Mutating a minibinder against a probable inosine/xanthosine triphosphatase

The target is a probable inosine/xanthosine triphosphatase from Sulfolobaceae, or possibly one domain of it.

Target sequence: MVTIALGSKNPVKISATKEALEILRLNWDLIATDIDSGVDKQPFCDQTYVGARNRALNAIKATNADIGLGIEGGVCNVYGKFIANAVVYVITKEGVENFAISSSFTLPSSIVSLILQGKELGEASDIIFKTINSKTKEGAVGLLTNNIIDRKTLYVQPIILALYPIYNTIINNTLF

Starting binder sequence: NELEVFIRLAEERIATLERQRAQARADQRGGNGDPKEIQEKLDYLGFALRMFREALRSFKAAYAAQQ

Backbone model:
């Protein structure tokens, strides 16, 4: 039985990982473990990648699983715009590493003003939409899209993309 | 003008982050606190400053293009 360790106990990240494995028809045992990202609660740009990698690496170390998976959300200024996205990082006990980045979306000016003033994305979103704890629920993406795309949906595709070196039978048997 | 507001806010944020980095460097030199926590703070401030400085340059460029 292949074991995969997720470096978070966030229910949204767990649910997205389970859905990705179900879509892929992979019968892997998921272990959720509470891992410190080693970066700030509001990662910016490269820190989002670093946080995701730390979660994957430390999850596999803590559990001795076959695969470590890390998911980290963050904010960056790209093309002159503030965007949000998530990085998904994968590492195997054999040393195979890969990552993917979710869909990126621009943040509205009202949220950008609050980020410039030092608020985290979740705090800014909660202020603008008059909600609480969106970070563990729909997230900024859900609030901005009327929950048509939520945080779980945002994570599923990059999980599938990050895992392809492991499950794609042509790639895992030929090269890589 | 939205860009003028963003420029001012970005400048203020950068100034605050620069003061925080100066303080963290002083704490590091003086042995004032947990070295691991101080280094993590310095790493964060470096990434944040890079991003906000890039954002400021973008806001200024966009503002100049409107003139």
């Amino acid at each position: 039985m292949v074991t995969i360790a997720l470096g978070s106990k966030n229910p949204v990240k767990i649910s997205a990982t389970k859905e990705a494995l179900e879509i892929l028809r992979l019968n892997w045992d998921l272990i959720a473990t509470d891992i410190d990202s080693g970066v700030d609660k509001q990662p910016f740009c490269d820190q989002t990648y670093v946080g995701a990698r730390n979660r994957a690496l430390n999850a596999i170390k803590a559990t001795n699983a076959d695969i470590g998976l890390g998911i980290e959300g963050g904010v960056c200024n790209v093309y002159g715009k503030f965007i949000a996205n998530a990085v998904v990082y994968v590492i195997t006990k054999e040393g195979v590493e890969n990552f993917a980045i979710s869909s990126s979306f621009t943040l509205p000016s009202s949220i950008v003003s609050l980020i410039l003033q030092g608020k985290e994305l979740g705090e800014a979103s909660d202020i603008i939409f008059k909600t609480i704890n969106s970070k563990t629920k729909e997230g900024a993406v859900g609030l901005l899209t009327n929950n048509i795309i939520d945080r779980k949906t945002l994570y599923v595709q990059p999980i599938i993309l990050a895992l392809y070196p492991i499950y794609n039978t042509i790639i895992n048997n030929t090269l890589f | 003008n939205e860009l003028e507001v963003f420029i001012r806010l970005a400048e203020e944020r950068i100034a605050t982050l620069e003061r925080q980095r100066a303080q963290a460097r002083a704490d590091q030199r003086g042995g004032n606190g947990d070295p691991k926590e101080i280094q993590e703070k310095l790493d964060y401030l470096g990434f944040a400053l890079r991003m906000f400085r890039e954002a400021l340059r973008s806001f200024k460029a966009a503002y100049a293009a409107q003139q």

All structures here are computed, so every effect on binding is a prediction rather than a measurement.

What does F52I, in the binder's second helix, do to the starting design?

Result: The mutant ranks worse. Binder F52 rests against target F44, F82 and L116, whereas the isoleucine version cannot be placed reliably on the target. A smaller, branched side chain probably fills this hydrophobic patch less well than a flat ring. The starting design remains the current lead.

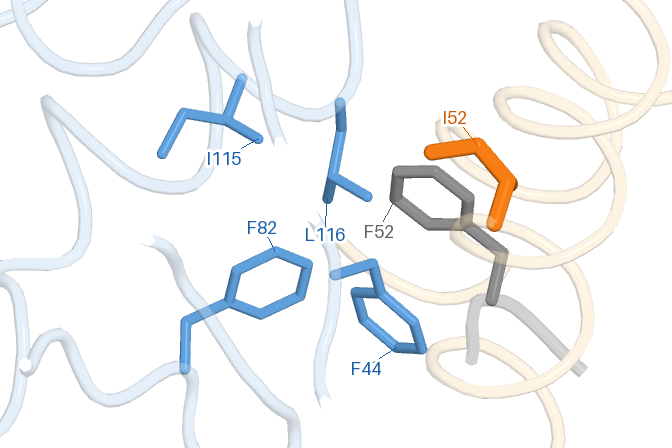
F52I with target F44, F82, I115 and L116, showing the old side chain in gray, the new one in orange and target residues in blue. Each close-up shows one of several predicted models, with close polar atoms joined by dashes; the description keeps to bonds found in a majority of the models.

How does Y44H, earlier in the same helix, compare?

Result: Predicted affinity is higher, and this mutant becomes the current lead. The tyrosine lies against target D40 and F44. Histidine keeps D40, meets target V39 and hydrogen bonds to the backbone of target G38. Its compact polar ring may suit this loop well enough to offset the contacts lost between binder F47 and target D46, and binder M51 and target C76.

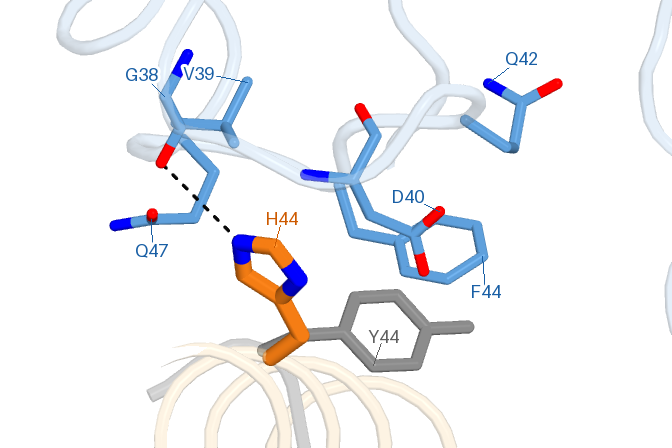
Y44H beside target G38, V39, D40 and F44.

What happens when E54A shortens a side chain on the second helix?

Result: The calculation strongly disfavors it. Binder E54 only grazes target N77, yet the alanine mutant has no dependable bound arrangement. The contacts do not explain so large an effect.

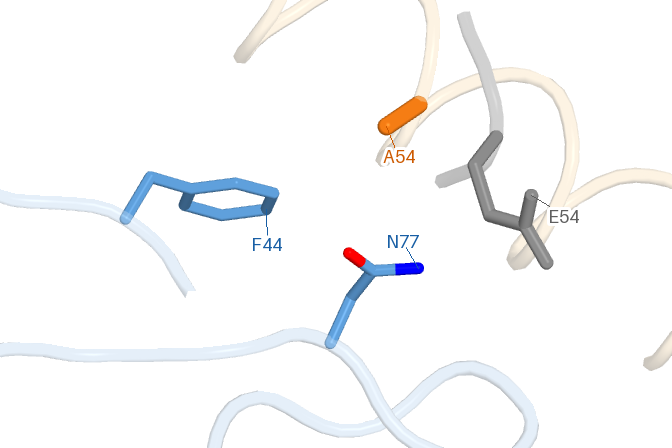
E54A near target F44 and N77.

What about lengthening one on the first helix, with A10Q?

Result: This mutant ranks far worse than the current lead. Binder A10 just brushes target L116, and with glutamine the binder's placement becomes uncertain. There may be too little room here for a longer, polar side chain.

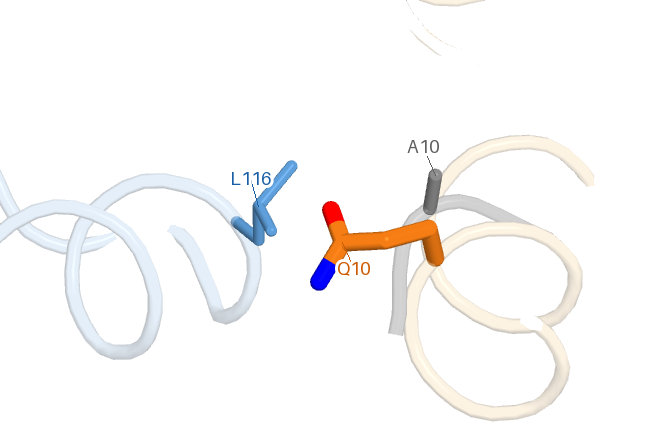
A10Q near target L116, with the mutant laid onto the earlier design's pose.

How does the binder's second helix respond to A48Y?

Result: Predicted affinity is much lower. Binder A48 sits directly against target F44, and no trustworthy complex emerges with tyrosine. The alanine's methyl group probably allows a close approach that a bulky ring would block.

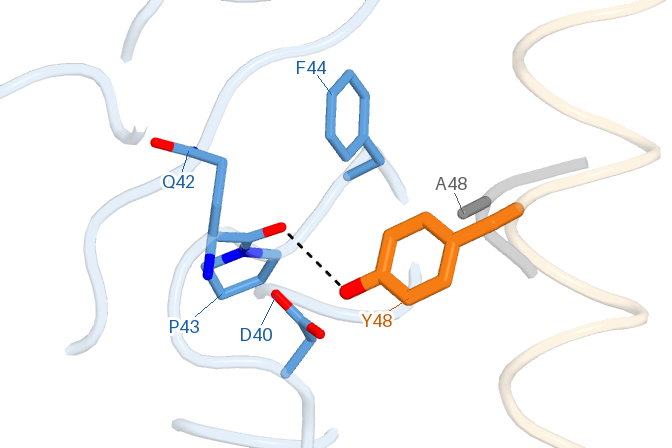
A48Y with target D40, Q42, P43 and F44.

What follows from reversing a charge on the second helix with E40R?

Result: The mutant ranks far better and takes over as the current lead. Binder E40 has no lasting contact with the target, but arginine forms a salt bridge with target D36 and lies against G38. A long, positive side chain plausibly complements this acidic loop.

Nearby, binder H44 gives up target V39, gains packing against target F44 and Q47, and hydrogen bonds to the latter. The predicted gain comes even though binder R50 loses its salt bridge to target D46.

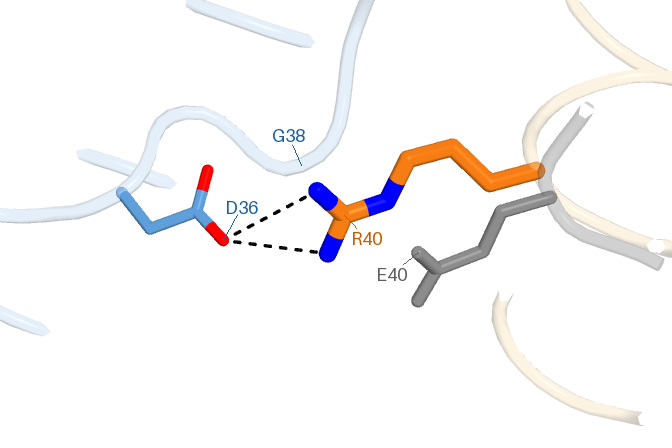
E40R alongside target D36 and G38.

On the first helix, what is the effect of F6N?

Result: The mutation is predicted to destabilize the complex. Binder F6 spreads across S109, V112, S113 and L116 on a target helix. Asparagine hydrogen bonds to S113 but packs only against L116, while binder E2 gains packing with target S109. The new hydrogen bond seems a poor trade for the ring's broad coverage.

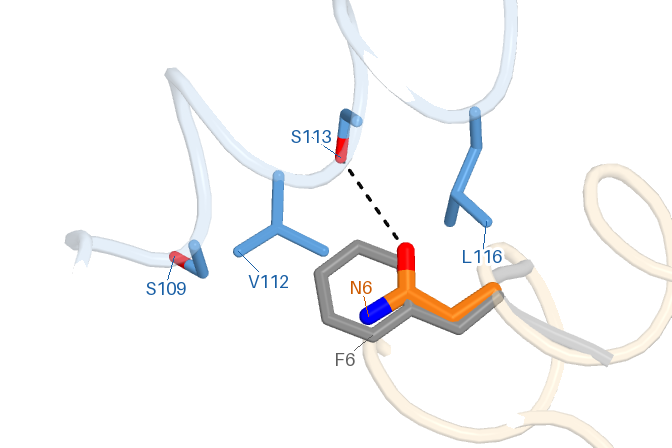
F6N with target S109, V112, S113 and L116.

What does R40H do at the binder's newly placed arginine?

Result: Predicted affinity is lower. The salt bridge to target D36 disappears, and histidine only skims target G38. Being shorter and mostly uncharged at neutral pH, it likely lacks both the reach and the charge to pair with the aspartate.

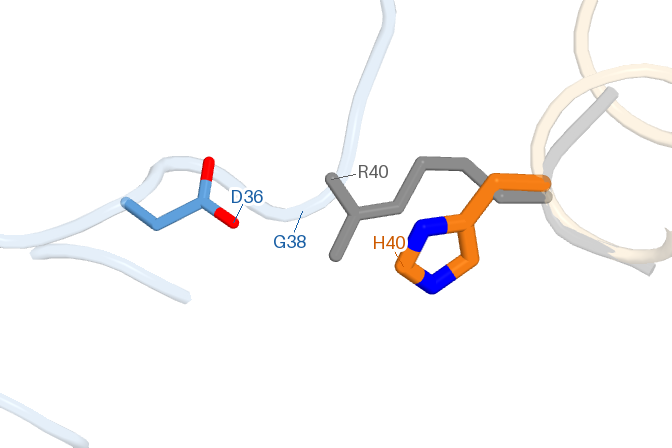
R40H near target D36 and G38.

How does glutamine fare at binder position 6, in F6Q?

Result: It ranks worse than the current lead. Glutamine keeps target L116 but gives up the ring's contacts with S109, V112 and S113. Together with F6N, this suggests that the target helix prefers a broad nonpolar partner to an amide.

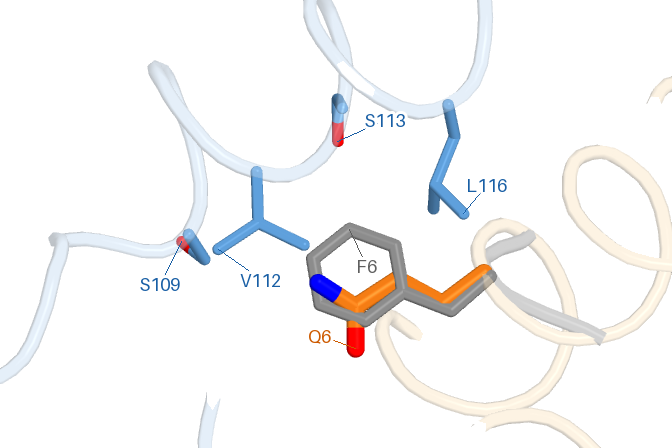
F6Q beside target S109, V112, S113 and L116.

What if R40K exchanges one positive side chain for another?

Result: Lysine is disfavored by the calculation, so the binder keeps R40. Lysine still forms the salt bridge with target D36 and touches G38, even adding V39, but binder H44 stops packing against target Q47. Charge alone appears insufficient, and arginine's flat guanidinium group may better support the surrounding geometry.

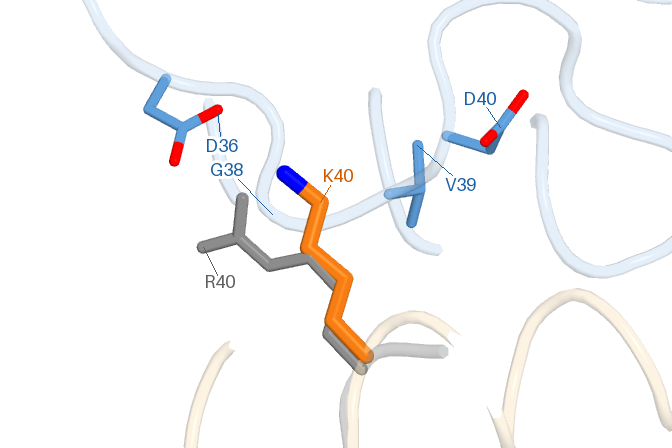
R40K with target D36, G38, V39 and D40.

Near the start of the first helix, what does E2F change?

Result: Predicted affinity is far lower. Binder E2 hydrogen bonds to target S109, whereas phenylalanine can only rest against it. Binder F52 also loses contact with target I115. The serine's hydroxyl probably favors a polar partner, though that may not account for the whole drop.

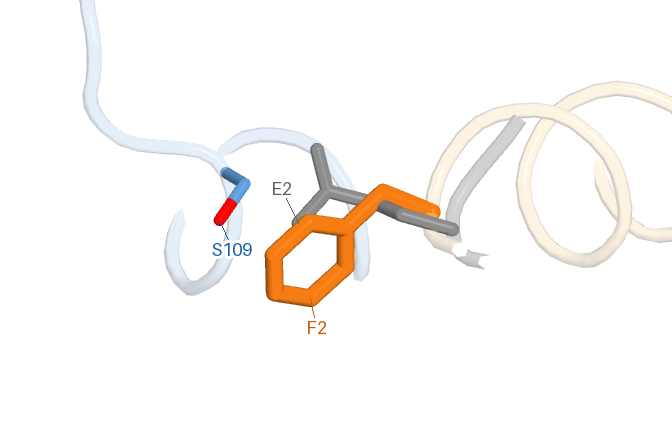
E2F next to target S109.

What comes of E11K, a charge reversal on the first helix?

Result: The ranking is essentially unchanged, and the current lead keeps E11. Neither glutamate nor lysine makes sustained contact with the target, which is probably why the swap matters so little.

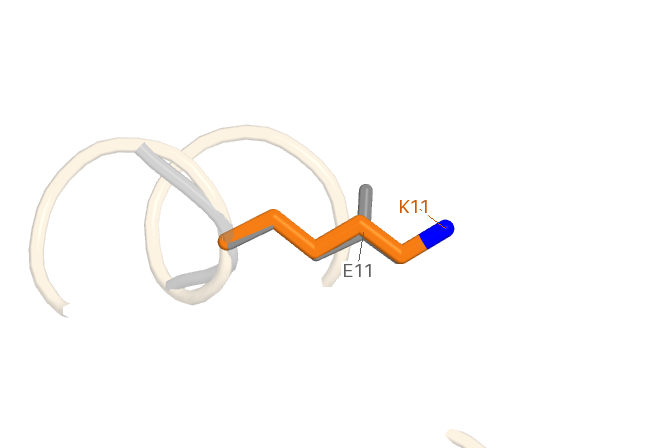
E11K, with no target residue close enough to be drawn.

How does S58D, late in the second helix, affect the complex?

Result: It is predicted to stabilize the complex, and it joins Y44H and E40R in the current lead. Binder S58 hardly reaches target N77 and G80. Aspartate hydrogen bonds to N77 and the backbone of G80 while nestling against target Y79 and G80, and binder F59 now meets G80 too. The carboxylate seems well placed to accept hydrogen bonds where this target strand runs into a loop.

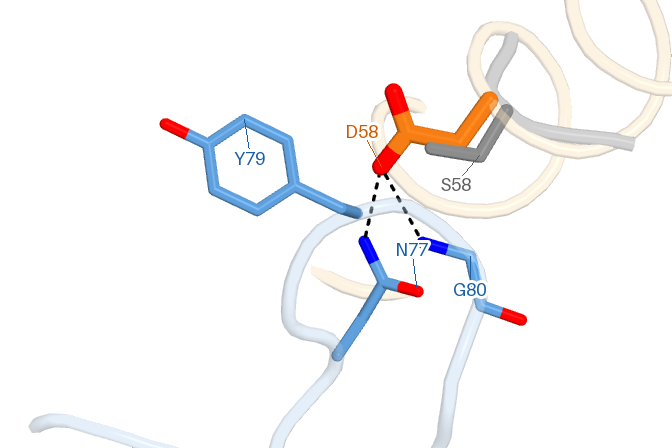
S58D with target N77, Y79 and G80.

With D58 in the binder, what does F6N do now?

Result: The mutant again ranks worse. Asparagine hydrogen bonds to target S113 and retains L116, but loses the ring's wider packing. Farther away, binder M51 parts from target V75, and binder D58 loses target Y79 and its hydrogen bond to the G80 backbone. The preference for phenylalanine holds in both backgrounds.

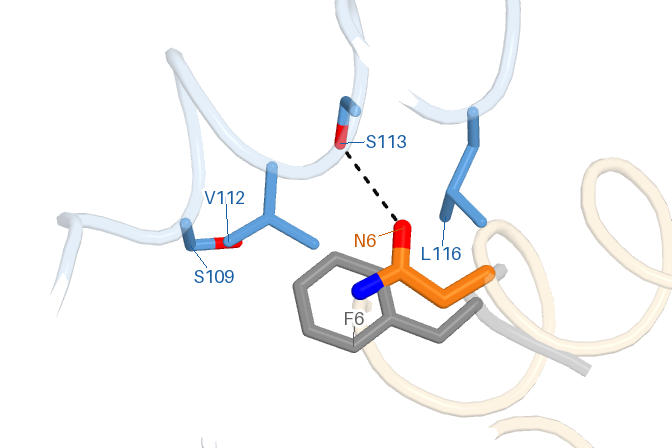
F6N shown with target S109, V112, S113 and L116.

What happens when F59M replaces a ring on the second helix with a flexible chain?

Result: Predicted affinity is lower. Binder F59 contacts target G80, F82 and L116, and methionine keeps only F82 and L116. Binder D58 also loses its hydrogen bond to target N77 and its contact with Y79, while binder M51 loses target V75. The rigid ring may help hold this part of the helix in position.

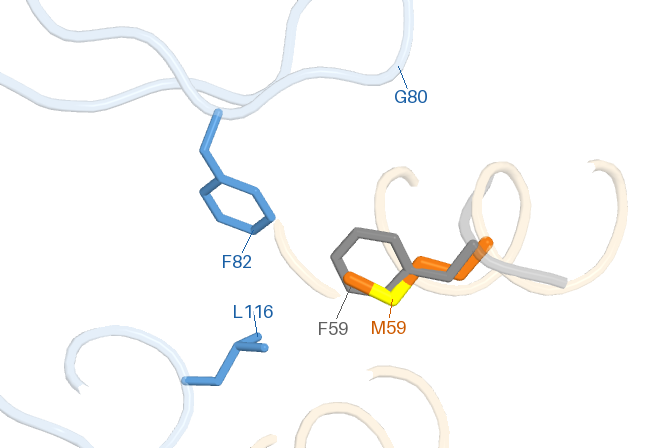
F59M near target G80, F82 and L116.

And a charged residue at the same position, F59R?

Result: The calculation disfavors it. Arginine stays against target G80 and hydrogen bonds to its backbone and to N77, but leaves F82 and L116. The first helix's contacts change too: binder F6 trades target S109 for F82, binder L9 loses target Q117, and binder R13 loses target G118. The polar bonds apparently do not repay the lost hydrophobic packing.

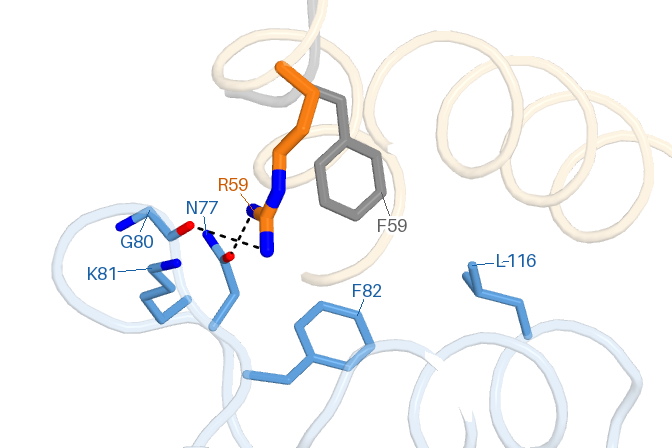
F59R with target N77, G80, K81, F82 and L116.

Where does a small residue there, F59S, rank?

Result: It ranks far worse than the current lead. Serine makes no persistent target contact, and the first helix's contacts shift as they do with arginine. The larger penalty plausibly arises because serine offers neither methionine's partial packing nor arginine's hydrogen bonds.

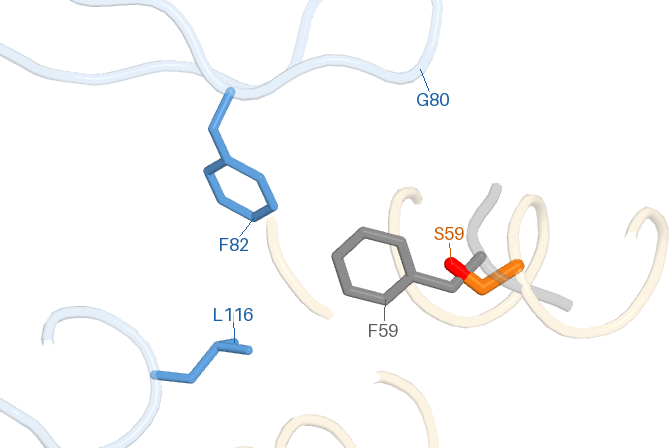
F59S beside target G80, F82 and L116.

What is the effect of F47L, in the middle of the second helix?

Result: The mutation is predicted to destabilize the complex. Binder F47 lies across target D46 and Q47, while leucine reaches only Q47. The backbone of binder H44 gains a hydrogen bond to that glutamine, but binder F52 loses target I115. The ring's breadth seems useful even against polar residues.

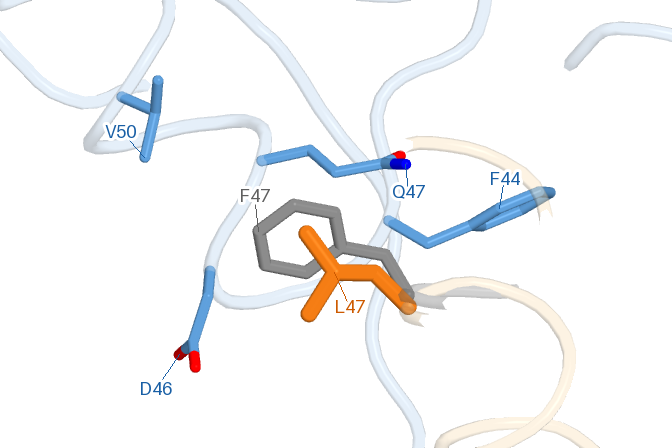
F47L with target F44, D46, Q47 and V50.

The best design overall carries Y44H, E40R and S58D, and ranks far better than the start.

Final binder sequence: NELEVFIRLAEERIATLERQRAQARADQRGGNGDPKEIQRKLDHLGFALRMFREALRDFKAAYAAQQ

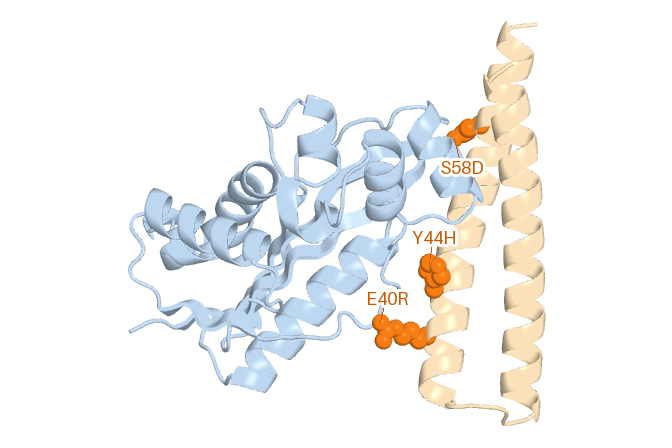
The whole final complex, with the target in pale blue, the binder in pale orange and the side chains changed by E40R, Y44H and S58D as orange spheres.

The predictions favor a binder with a hydrophobic center and well-matched polar edges. In the center, binder M51, F52, A55 and F59 cover the patch around target F44, F82 and L116, while binder F6, L9 and R13 follow the target from S109 to G118. Phenylalanine outranks each alternative tried at binder positions 6, 47, 52 and 59.

At the edges, the calculation prefers arginine at binder position 40 for target D36, histidine at 44 near target D40 and Q47, aspartate at 58 for target N77 and G80, and glutamate at 2 for target S109. It argues against putting bulky residues in place of binder A10 or A48, trimming binder E54 to alanine, or trading the aromatic packing of binder F6 and F59 for hydrogen bonds.